Engineer: A tryptophan sits in a loop of our target, the OCT domain of the GTPase Obg from Mycoplasma mycoides subsp. mycoides SC. The binder is a 77-residue minibinder.

The target sequence is: KFEEQKEDIQAYNKGNNRWEIAGETIFKIYQKFPIWTEDNLLMFNEKLKETGVYETLVKKGIKKGDFVKVFDYELEWTD

The starting design is: SLSRLSSKEAAALSFEDRMDRHANWIARDVLRRRAELGLGEEDDDELIKGYVSDGIGVSPAEQKAMIKRAVKRLAAQ

Folding the sequences together gives this model.
């Protein structure tokens, strides 16, 4: 049992309209809301917005239609 | 304002594909974290349990499949 985990949010621009997010905080949200149902993906998005990672991606230049790798999934950035 | 992620691909994945993808990630990250923390193979069971999804929409069968597949992948290292 691991009691202490450092907060960790990582966001990478990989070029060619590809991005990646990772880290302990992202994983904890994924663990509660695995992204293989639409309802869980909705909750995953809401929780990720609360972390500020979406603001970080926007500041780094993410655009509508880019792809974000989340663990072993590739998801489209929309809106 | 912020955008959101969407995926129709993830929703179309079979049970086996979802469990395989999740277990592969678990096994890979257990190896990385074990090395970072100075832990050995005897800690794998506890580390794996910390990665298993336990949220809304995750069945006991999916939880067991994640664990079983992750153990198998770690044993094959």
């Amino acid at each position: 049992k691991f009691e202490e985990q450092k907060e960790d949010i990582q966001a990478y621009n990989k070029g060619n309209n590809r991005w990646e997010i990772a880290g302990e905080t992202i994983f904890k949200i994924y663990q509660k809301f695995p992204i293989w149902t639409e309802d869980n993906l909705l909750m995953f998005n809401e929780k990720l917005k609360e972390t500020g990672v979406y603001e970080t991606l926007v500041k780094k230049g993410i655009k509508k239609g880019d792809f974000v790798k989340v663990f072993d999934y590739e998801l489209e950035w929309t809106d | 304002s912020l955008s959101r992620l969407s995926s129709k691909e993830a929703a179309a994945l079979s049970f086996e594909d979802r469990m395989d993808r999740h277990a592969n990630w678990i096994a890979r990250d257990v190896l990385r974290r074990r090395a970072e923390l100075g832990l050995g193979e005897e800690d794998d069971d506890e580390l794996i349990k910390g990665y298993v999804s336990d949220g809304i929409g995750v069945s006991p069968a999916e939880q067991k499949a994640m664990i079983k597949r992750a153990v198998k992948r770690l044993a094959a290292q």

Analyst: All the structures and binding effects here are predictions from computer-modelled interfaces, and none is measured.

Engineer: What happens with R18L and W25I, both in the binder's second helix?

Analyst: Together they are predicted to stabilize the complex greatly. The starting design has no reliable placement on the target, whereas now L18 rests against the target's W36 and Y73, and I25 nestles among its F27, Y30, F71, D72 and Y73. A compact hydrophobic side chain probably fits that aromatic cluster better than a bulky tryptophan, though this variant cannot divide the credit. Both changes are carried forward.

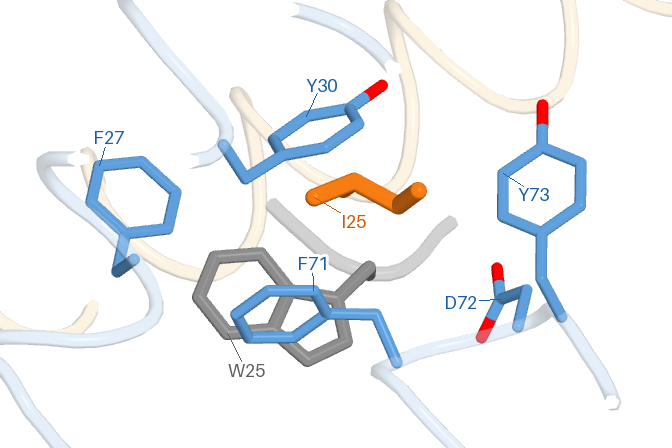
W25I is shown with the old side chain in gray, the new one in orange, and target residues F27, Y30, F71, D72 and Y73 in blue. In every panel, a dashed line is a polar contact in that particular model; the text follows the consensus of the predictions, so the two can differ.

Engineer: What about R4Y, in the binder's strand?

Analyst: It is predicted to bind worse than the best design so far. R4 lies against the target's N45 and pairs its backbone with T78. The tyrosine turns instead to the target's T37, E38 and L41, and the binder shifts. Its S1 takes over the pairing, while its L5 leaves the target's Y54 and V68, which may be the cost.

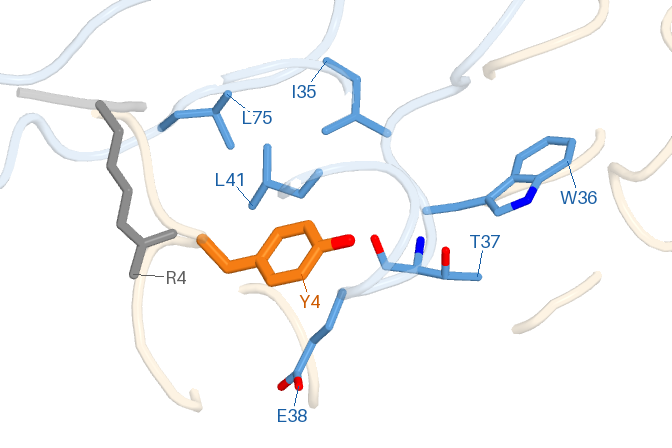
R4Y is shown near target residues T37, E38 and L41, with the old binder laid onto the new pose.

Engineer: And I25G with D29Y, in the second helix?

Analyst: That pair is predicted to be harmful. Glycine makes a backbone hydrogen bond to the target's Y30 but has no side chain to fill the aromatic cluster. Y29 touches the target's F27 and F71 and hydrogen-bonds to E24, where D29 touches only F27. Those additions may only partly repay the missing isoleucine.

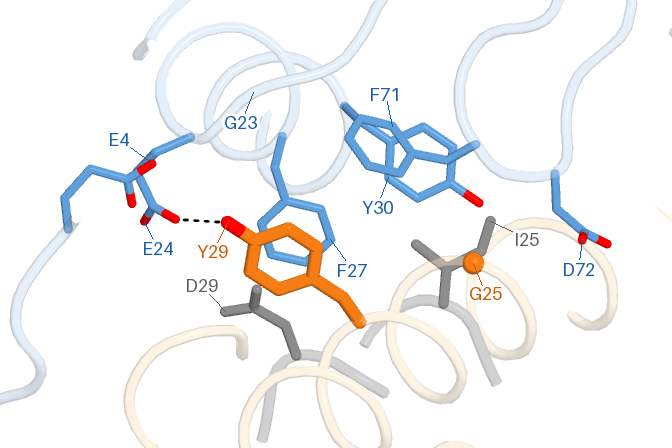
I25G and D29Y are shown with target residues E24, F27, Y30, F71 and D72.

Engineer: How does I25R fare alone?

Analyst: By the model, it is far less likely to bind. The snug fit of I25 gives way to a complex with no dependable arrangement. Arginine is long and charged, and burying it among the target's aromatic rings is probably costly, even with D72 nearby.

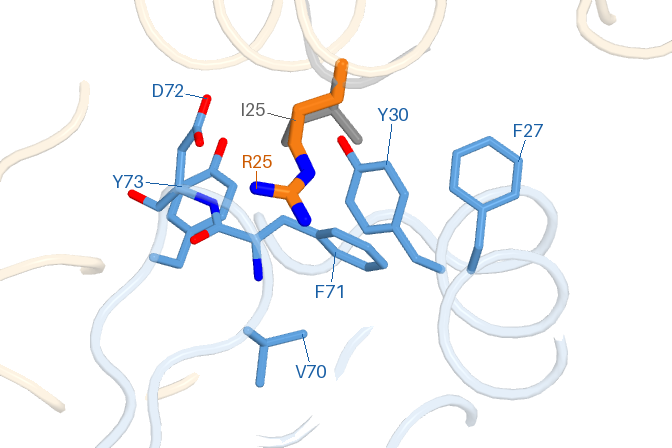
I25R is laid onto the earlier design's pose, beside target residues F27, Y30, F71, D72 and Y73.

Engineer: What do L2D, in the opening loop, and L5T, in the strand, do?

Analyst: They are predicted to destabilize the complex. Position 2 only grazes the target either way. L5 lies against the target's Y54, V68, L75 and W77, and threonine keeps only L75 and W77 of these while adding a hydrogen bond to N45. Reduced hydrophobic contact is a plausible cause, but L2D may contribute.

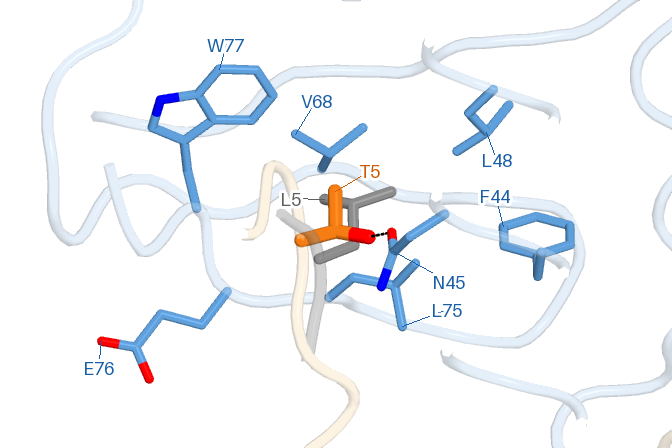
L5T is shown with target residues N45, V68, L75 and W77.

Engineer: What about H22V, in the second helix?

Analyst: It is predicted to be strongly deleterious. H22 hydrogen-bonds to the target's Y30 and lies against Y30, P34 and W36. With valine, the model cannot place the binder with confidence. A short, branched side chain presumably lacks both the reach of the ring and its polar group.

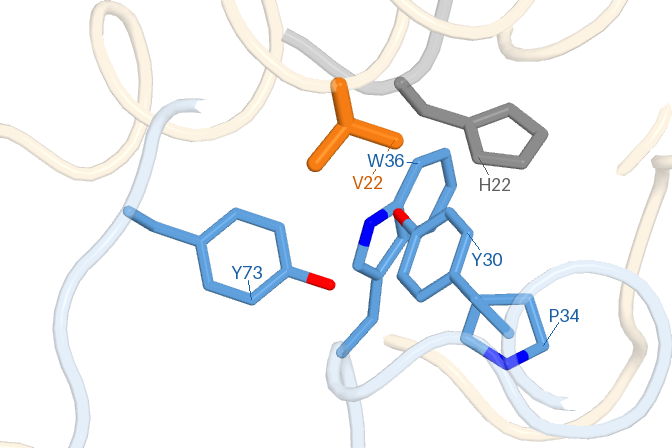
H22V is shown with target residues Y30, P34, W36 and Y73.

Engineer: Suppose S6Y in the strand comes with H22L.

Analyst: That variant is predicted to bind much worse. In the best design so far, S6 pairs its backbone with the target's E76 and H22 bonds to Y30, but here no trustworthy complex forms. Leucine, like valine, has no ring or polar group, although S6Y could share the blame.

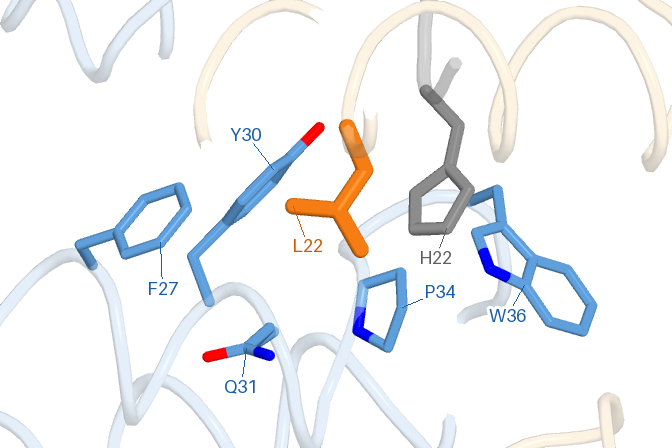
H22L is shown with target residues F27, Y30, Q31, P34 and W36.

Engineer: And H22L with K8N, in the first helix?

Analyst: This too is far less likely to bind, by the model, and its placement is uncertain. K8N removes the charge behind a salt bridge to the target's E76. H22L is the common factor in these two variants, which points toward position 22 without isolating it.

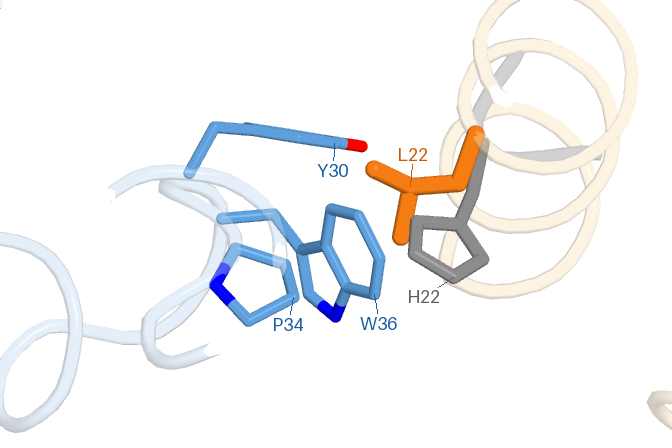
H22L is laid onto the earlier design's pose, beside target residues Y30, P34 and W36.

Engineer: What comes of I26L and R28H, further along the second helix?

Analyst: They are predicted to be deleterious. Leucine touches the target's F27 just as isoleucine does, but histidine loses the salt bridge from R28 to the target's D72 and finds no lasting partner. Being shorter and mostly uncharged, it is the likelier cause.

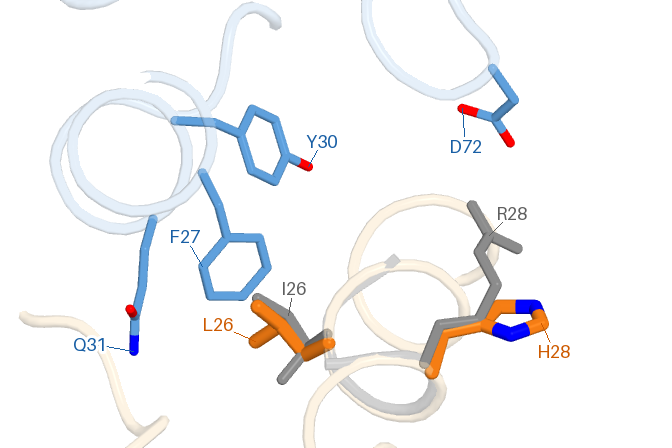
I26L and R28H are shown with target residues F27, Y30, Q31 and D72.

Engineer: How about L5F, in the strand?

Analyst: It is predicted to be neutral, so leucine stays. Phenylalanine gives up the target's Y54, V68, L75 and W77, along with the backbone bond to N45, and meets Y73 instead. The contacts do not explain why so large a rearrangement costs so little.

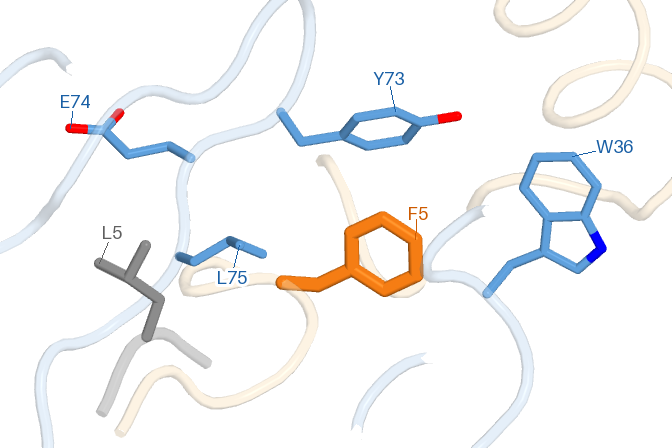
L5F is shown near target residues W36, Y73, E74 and L75, with the old binder laid onto the new pose.

Engineer: What does Y51S do in the third helix?

Analyst: The variant is predicted to bind worse. Y51 leans on the target's F27, and serine trades that for a hydrogen bond to Q31. Elsewhere, the target's E24 gains a salt bridge with the binder's R32 but comes close to the like-charged D29. The new polar contacts apparently do not replace a ring covering F27.

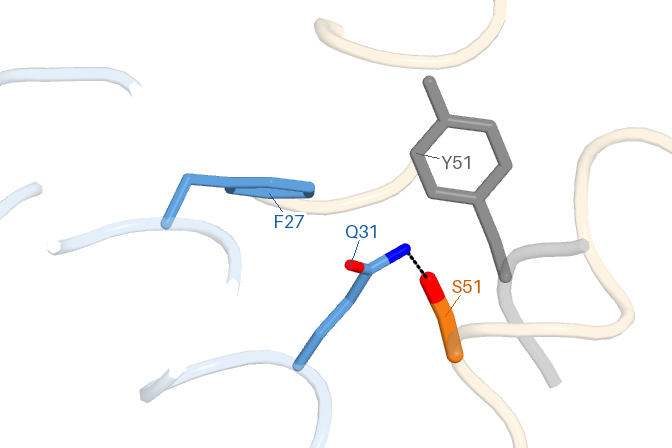
Y51S is shown with target residues F27 and Q31.

Engineer: And S53M, in the loop that follows?

Analyst: It is predicted to destabilize the complex severely. S53 hydrogen-bonds to the backbone of the target's Q31, whereas methionine has no hydroxyl and lies against K32. The binder shifts, and its R4 loses the backbone pairing with the target's T78. The small polar residue may help position the whole binder.

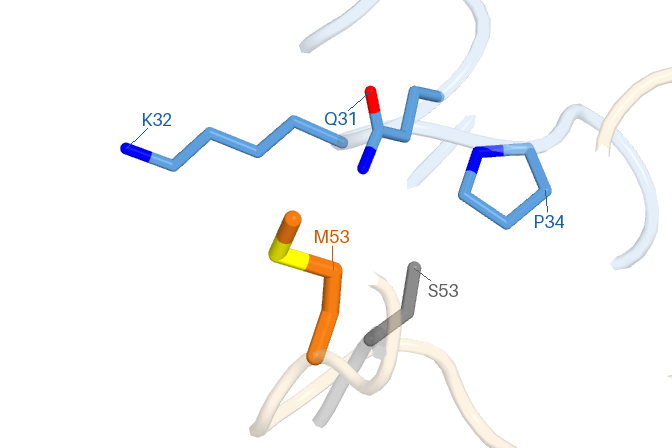
S53M is shown with target residues Q31, K32 and P34.

Engineer: What about R4E in the strand with I56R in a loop?

Analyst: Together they are predicted to be harmful. The binder's E4 keeps the contacts of R4 and adds a salt bridge to the target's K49. However, I56 covers the target's P34 and W36, while arginine only brushes W36. Losing that hydrophobic cover seems the better explanation, though the changes are not separated.

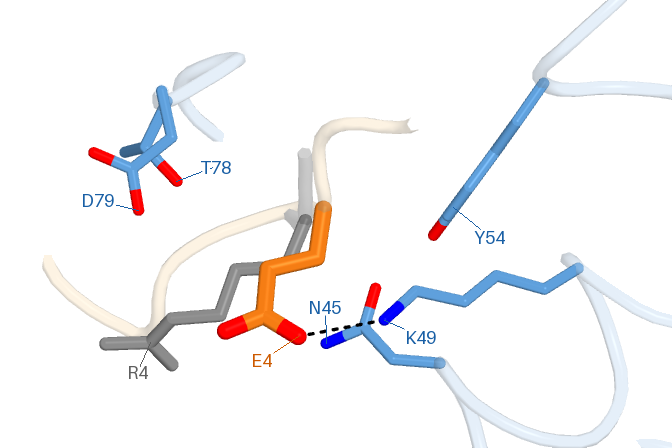
R4E is shown with target residues N45, K49, Y54, T78 and D79.

Engineer: How do L18K and R21H fare in the second helix?

Analyst: The model makes this variant much less likely to bind, and finds no convincing placement. Beforehand, L18 touches the target's W36 and Y73, while R21 lies along D72 and Y73 and bonds to the D72 backbone. Histidine may fall short of that backbone, lysine may put a charge where it is unwelcome, or both.

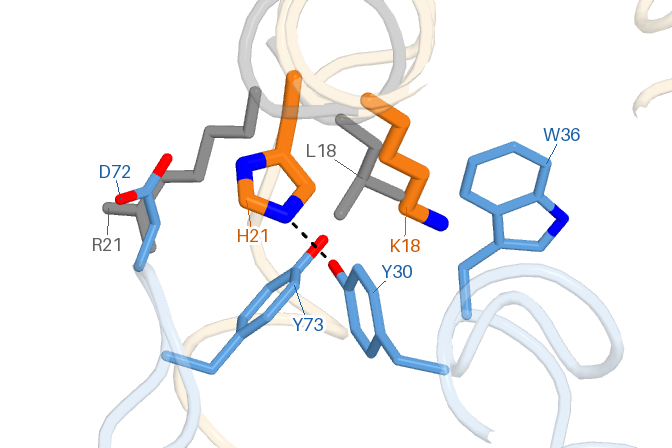
R21H and L18K are shown with target residues Y30, W36, D72 and Y73.

Engineer: What happens with I25Y?

Analyst: It is predicted to be very harmful. Isoleucine fits among the target's F27, Y30, F71 and Y73, but tyrosine leaves the binder without a clear position. Taken with the tryptophan of the starting design, this suggests that the cluster has too little room for a large ring.

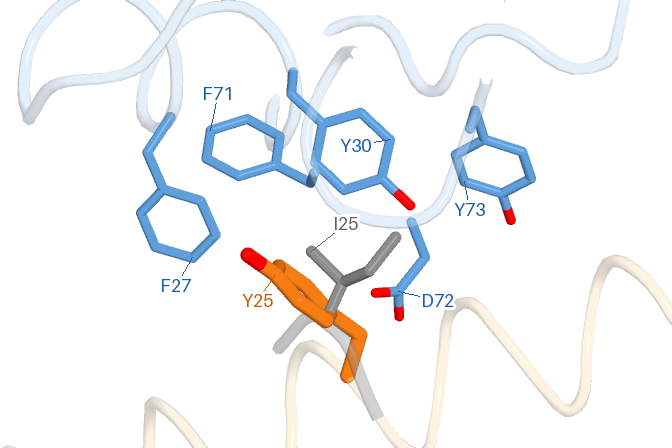
I25Y is shown with target residues F27, Y30, F71, D72 and Y73.

Engineer: And R4S with S6H, both in the strand?

Analyst: They are predicted to be harmless but bring no gain, so neither is kept. The backbone pairings with the target's T78 and E76 survive, and H6 adds contact and a hydrogen bond with T78. These positions seem to work mainly through their backbones, tolerating new side chains if the strand stays in place.

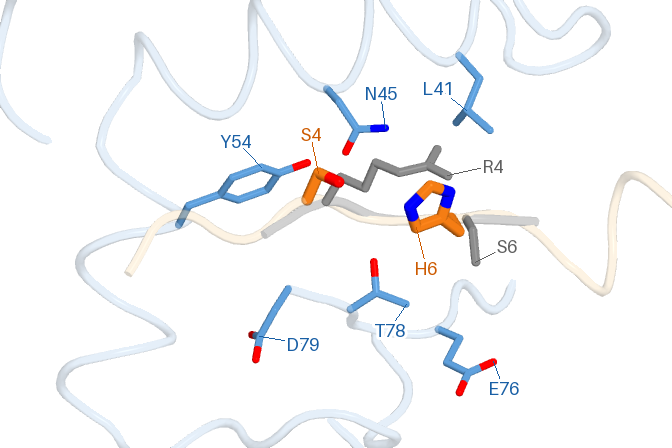
R4S and S6H are shown with target residues N45, E76, T78 and D79.

Engineer: What does L18S do by itself?

Analyst: The change is predicted to be neutral, and L18 is retained. Serine still touches the target's W36, though no longer Y73. A large hydrophobic residue thus seems unnecessary here, so the early gain may owe more to W25I, or to removing R18, than to leucine itself.

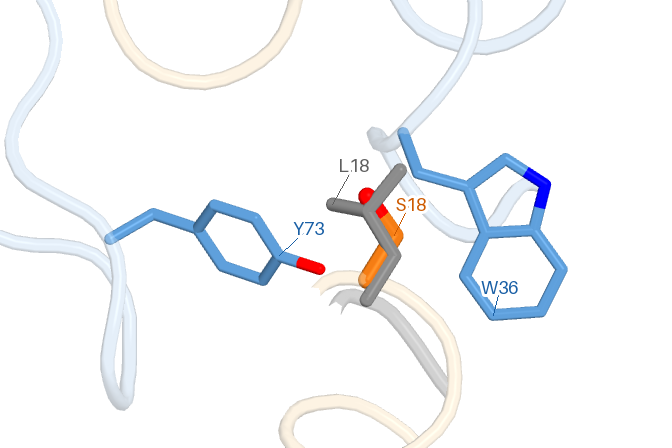
L18S is shown with target residues W36 and Y73.

Engineer: How about H22Y?

Analyst: It is predicted to bind better, and becomes the best design so far. Tyrosine keeps the contacts with the target's Y30, P34 and W36, extends to Q31, and hydrogen-bonds to the Q31 backbone in place of Y30. The binder's F15 and V58 also reach W36, while its A10 moves off W36 and Y73 and its L18 off Y73. A longer ring with a polar tip appears to suit this surface.

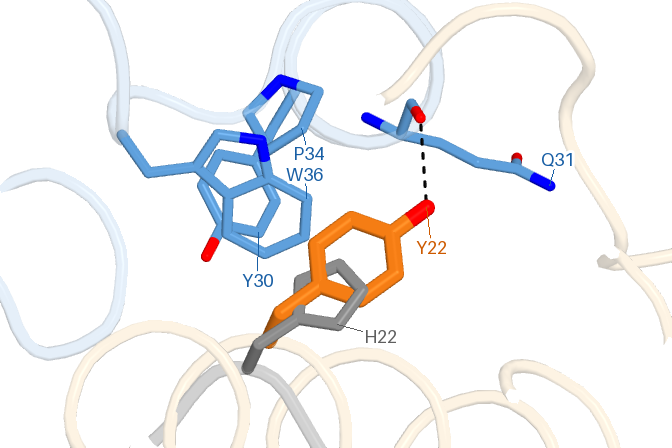
H22Y is shown with target residues Y30, Q31, P34 and W36.

Engineer: From there, what about K8P in the first helix with Y22W?

Analyst: That pair is predicted to destabilize the complex greatly. Position 8 now has no persistent target contact with either residue. Tryptophan keeps most of the tyrosine's contacts, including the bond to the Q31 backbone, but the binder shifts and its R4 loses the target's N45 and T78. Proline may distort the helix beside the strand, or the larger ring may displace the binder.

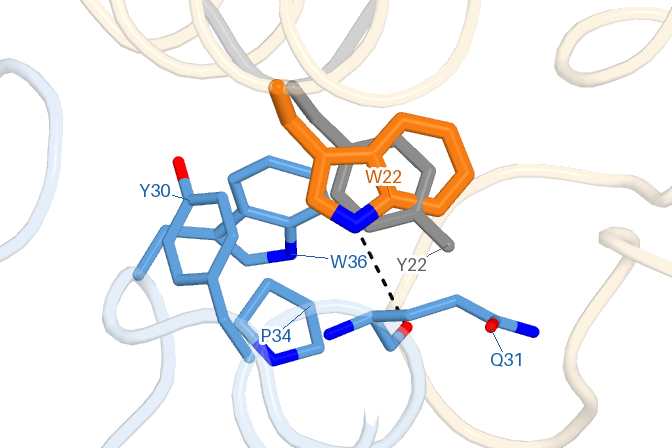
Y22W is shown with target residues Y30, Q31, P34 and W36.

Engineer: Which design is best overall?

Analyst: The one carrying R18L, H22Y and W25I. It is predicted to bind far better than the start, with a confidently modelled interface.

Its sequence is: SLSRLSSKEAAALSFEDLMDRYANIIARDVLRRRAELGLGEEDDDELIKGYVSDGIGVSPAEQKAMIKRAVKRLAAQ

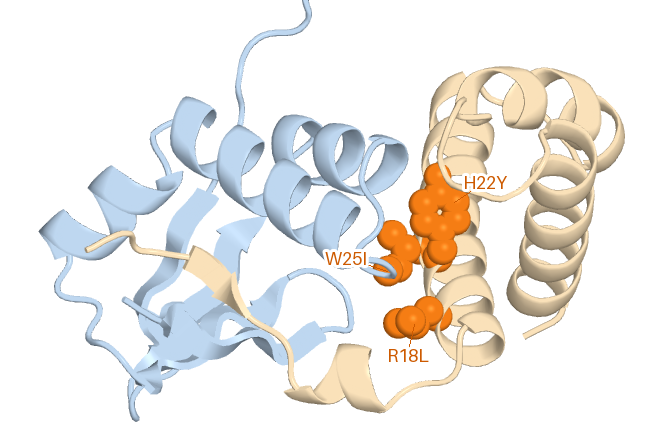
The whole final complex is shown with the target in pale blue, the binder in pale orange, and the side chains that differ from the start as orange spheres.

Engineer: So what does this target want from a binder?

Analyst: The predictions favor a helix laid across its aromatic surface. Binder position 25 does best with a compact hydrophobic side chain, isoleucine, against the target's F27, Y30 and F71. Position 22 favors a ring that can hydrogen-bond, tyrosine ahead of histidine, beside the target's Y30, Q31, P34 and W36. Around these, the model prefers an aromatic residue at 51 against F27 and a small polar one at 53 for the Q31 backbone.

Paired changes suggest, less firmly, keeping the binder's R21 and R28 near the target's D72, and its I56 over P34 and W36. The binder's strand pairs with the target's E76 and T78, with a hydrophobic residue apparently preferred at binder position 5. Positions 4, 6 and 18 allow some variation.

The predictions argue against arginine or a large ring at 25, an aliphatic side chain at 22, and bulky replacements that shift the binder, such as tyrosine at 4 or methionine at 53. They also caution against giving up hydrophobic contact for an extra hydrogen bond or salt bridge.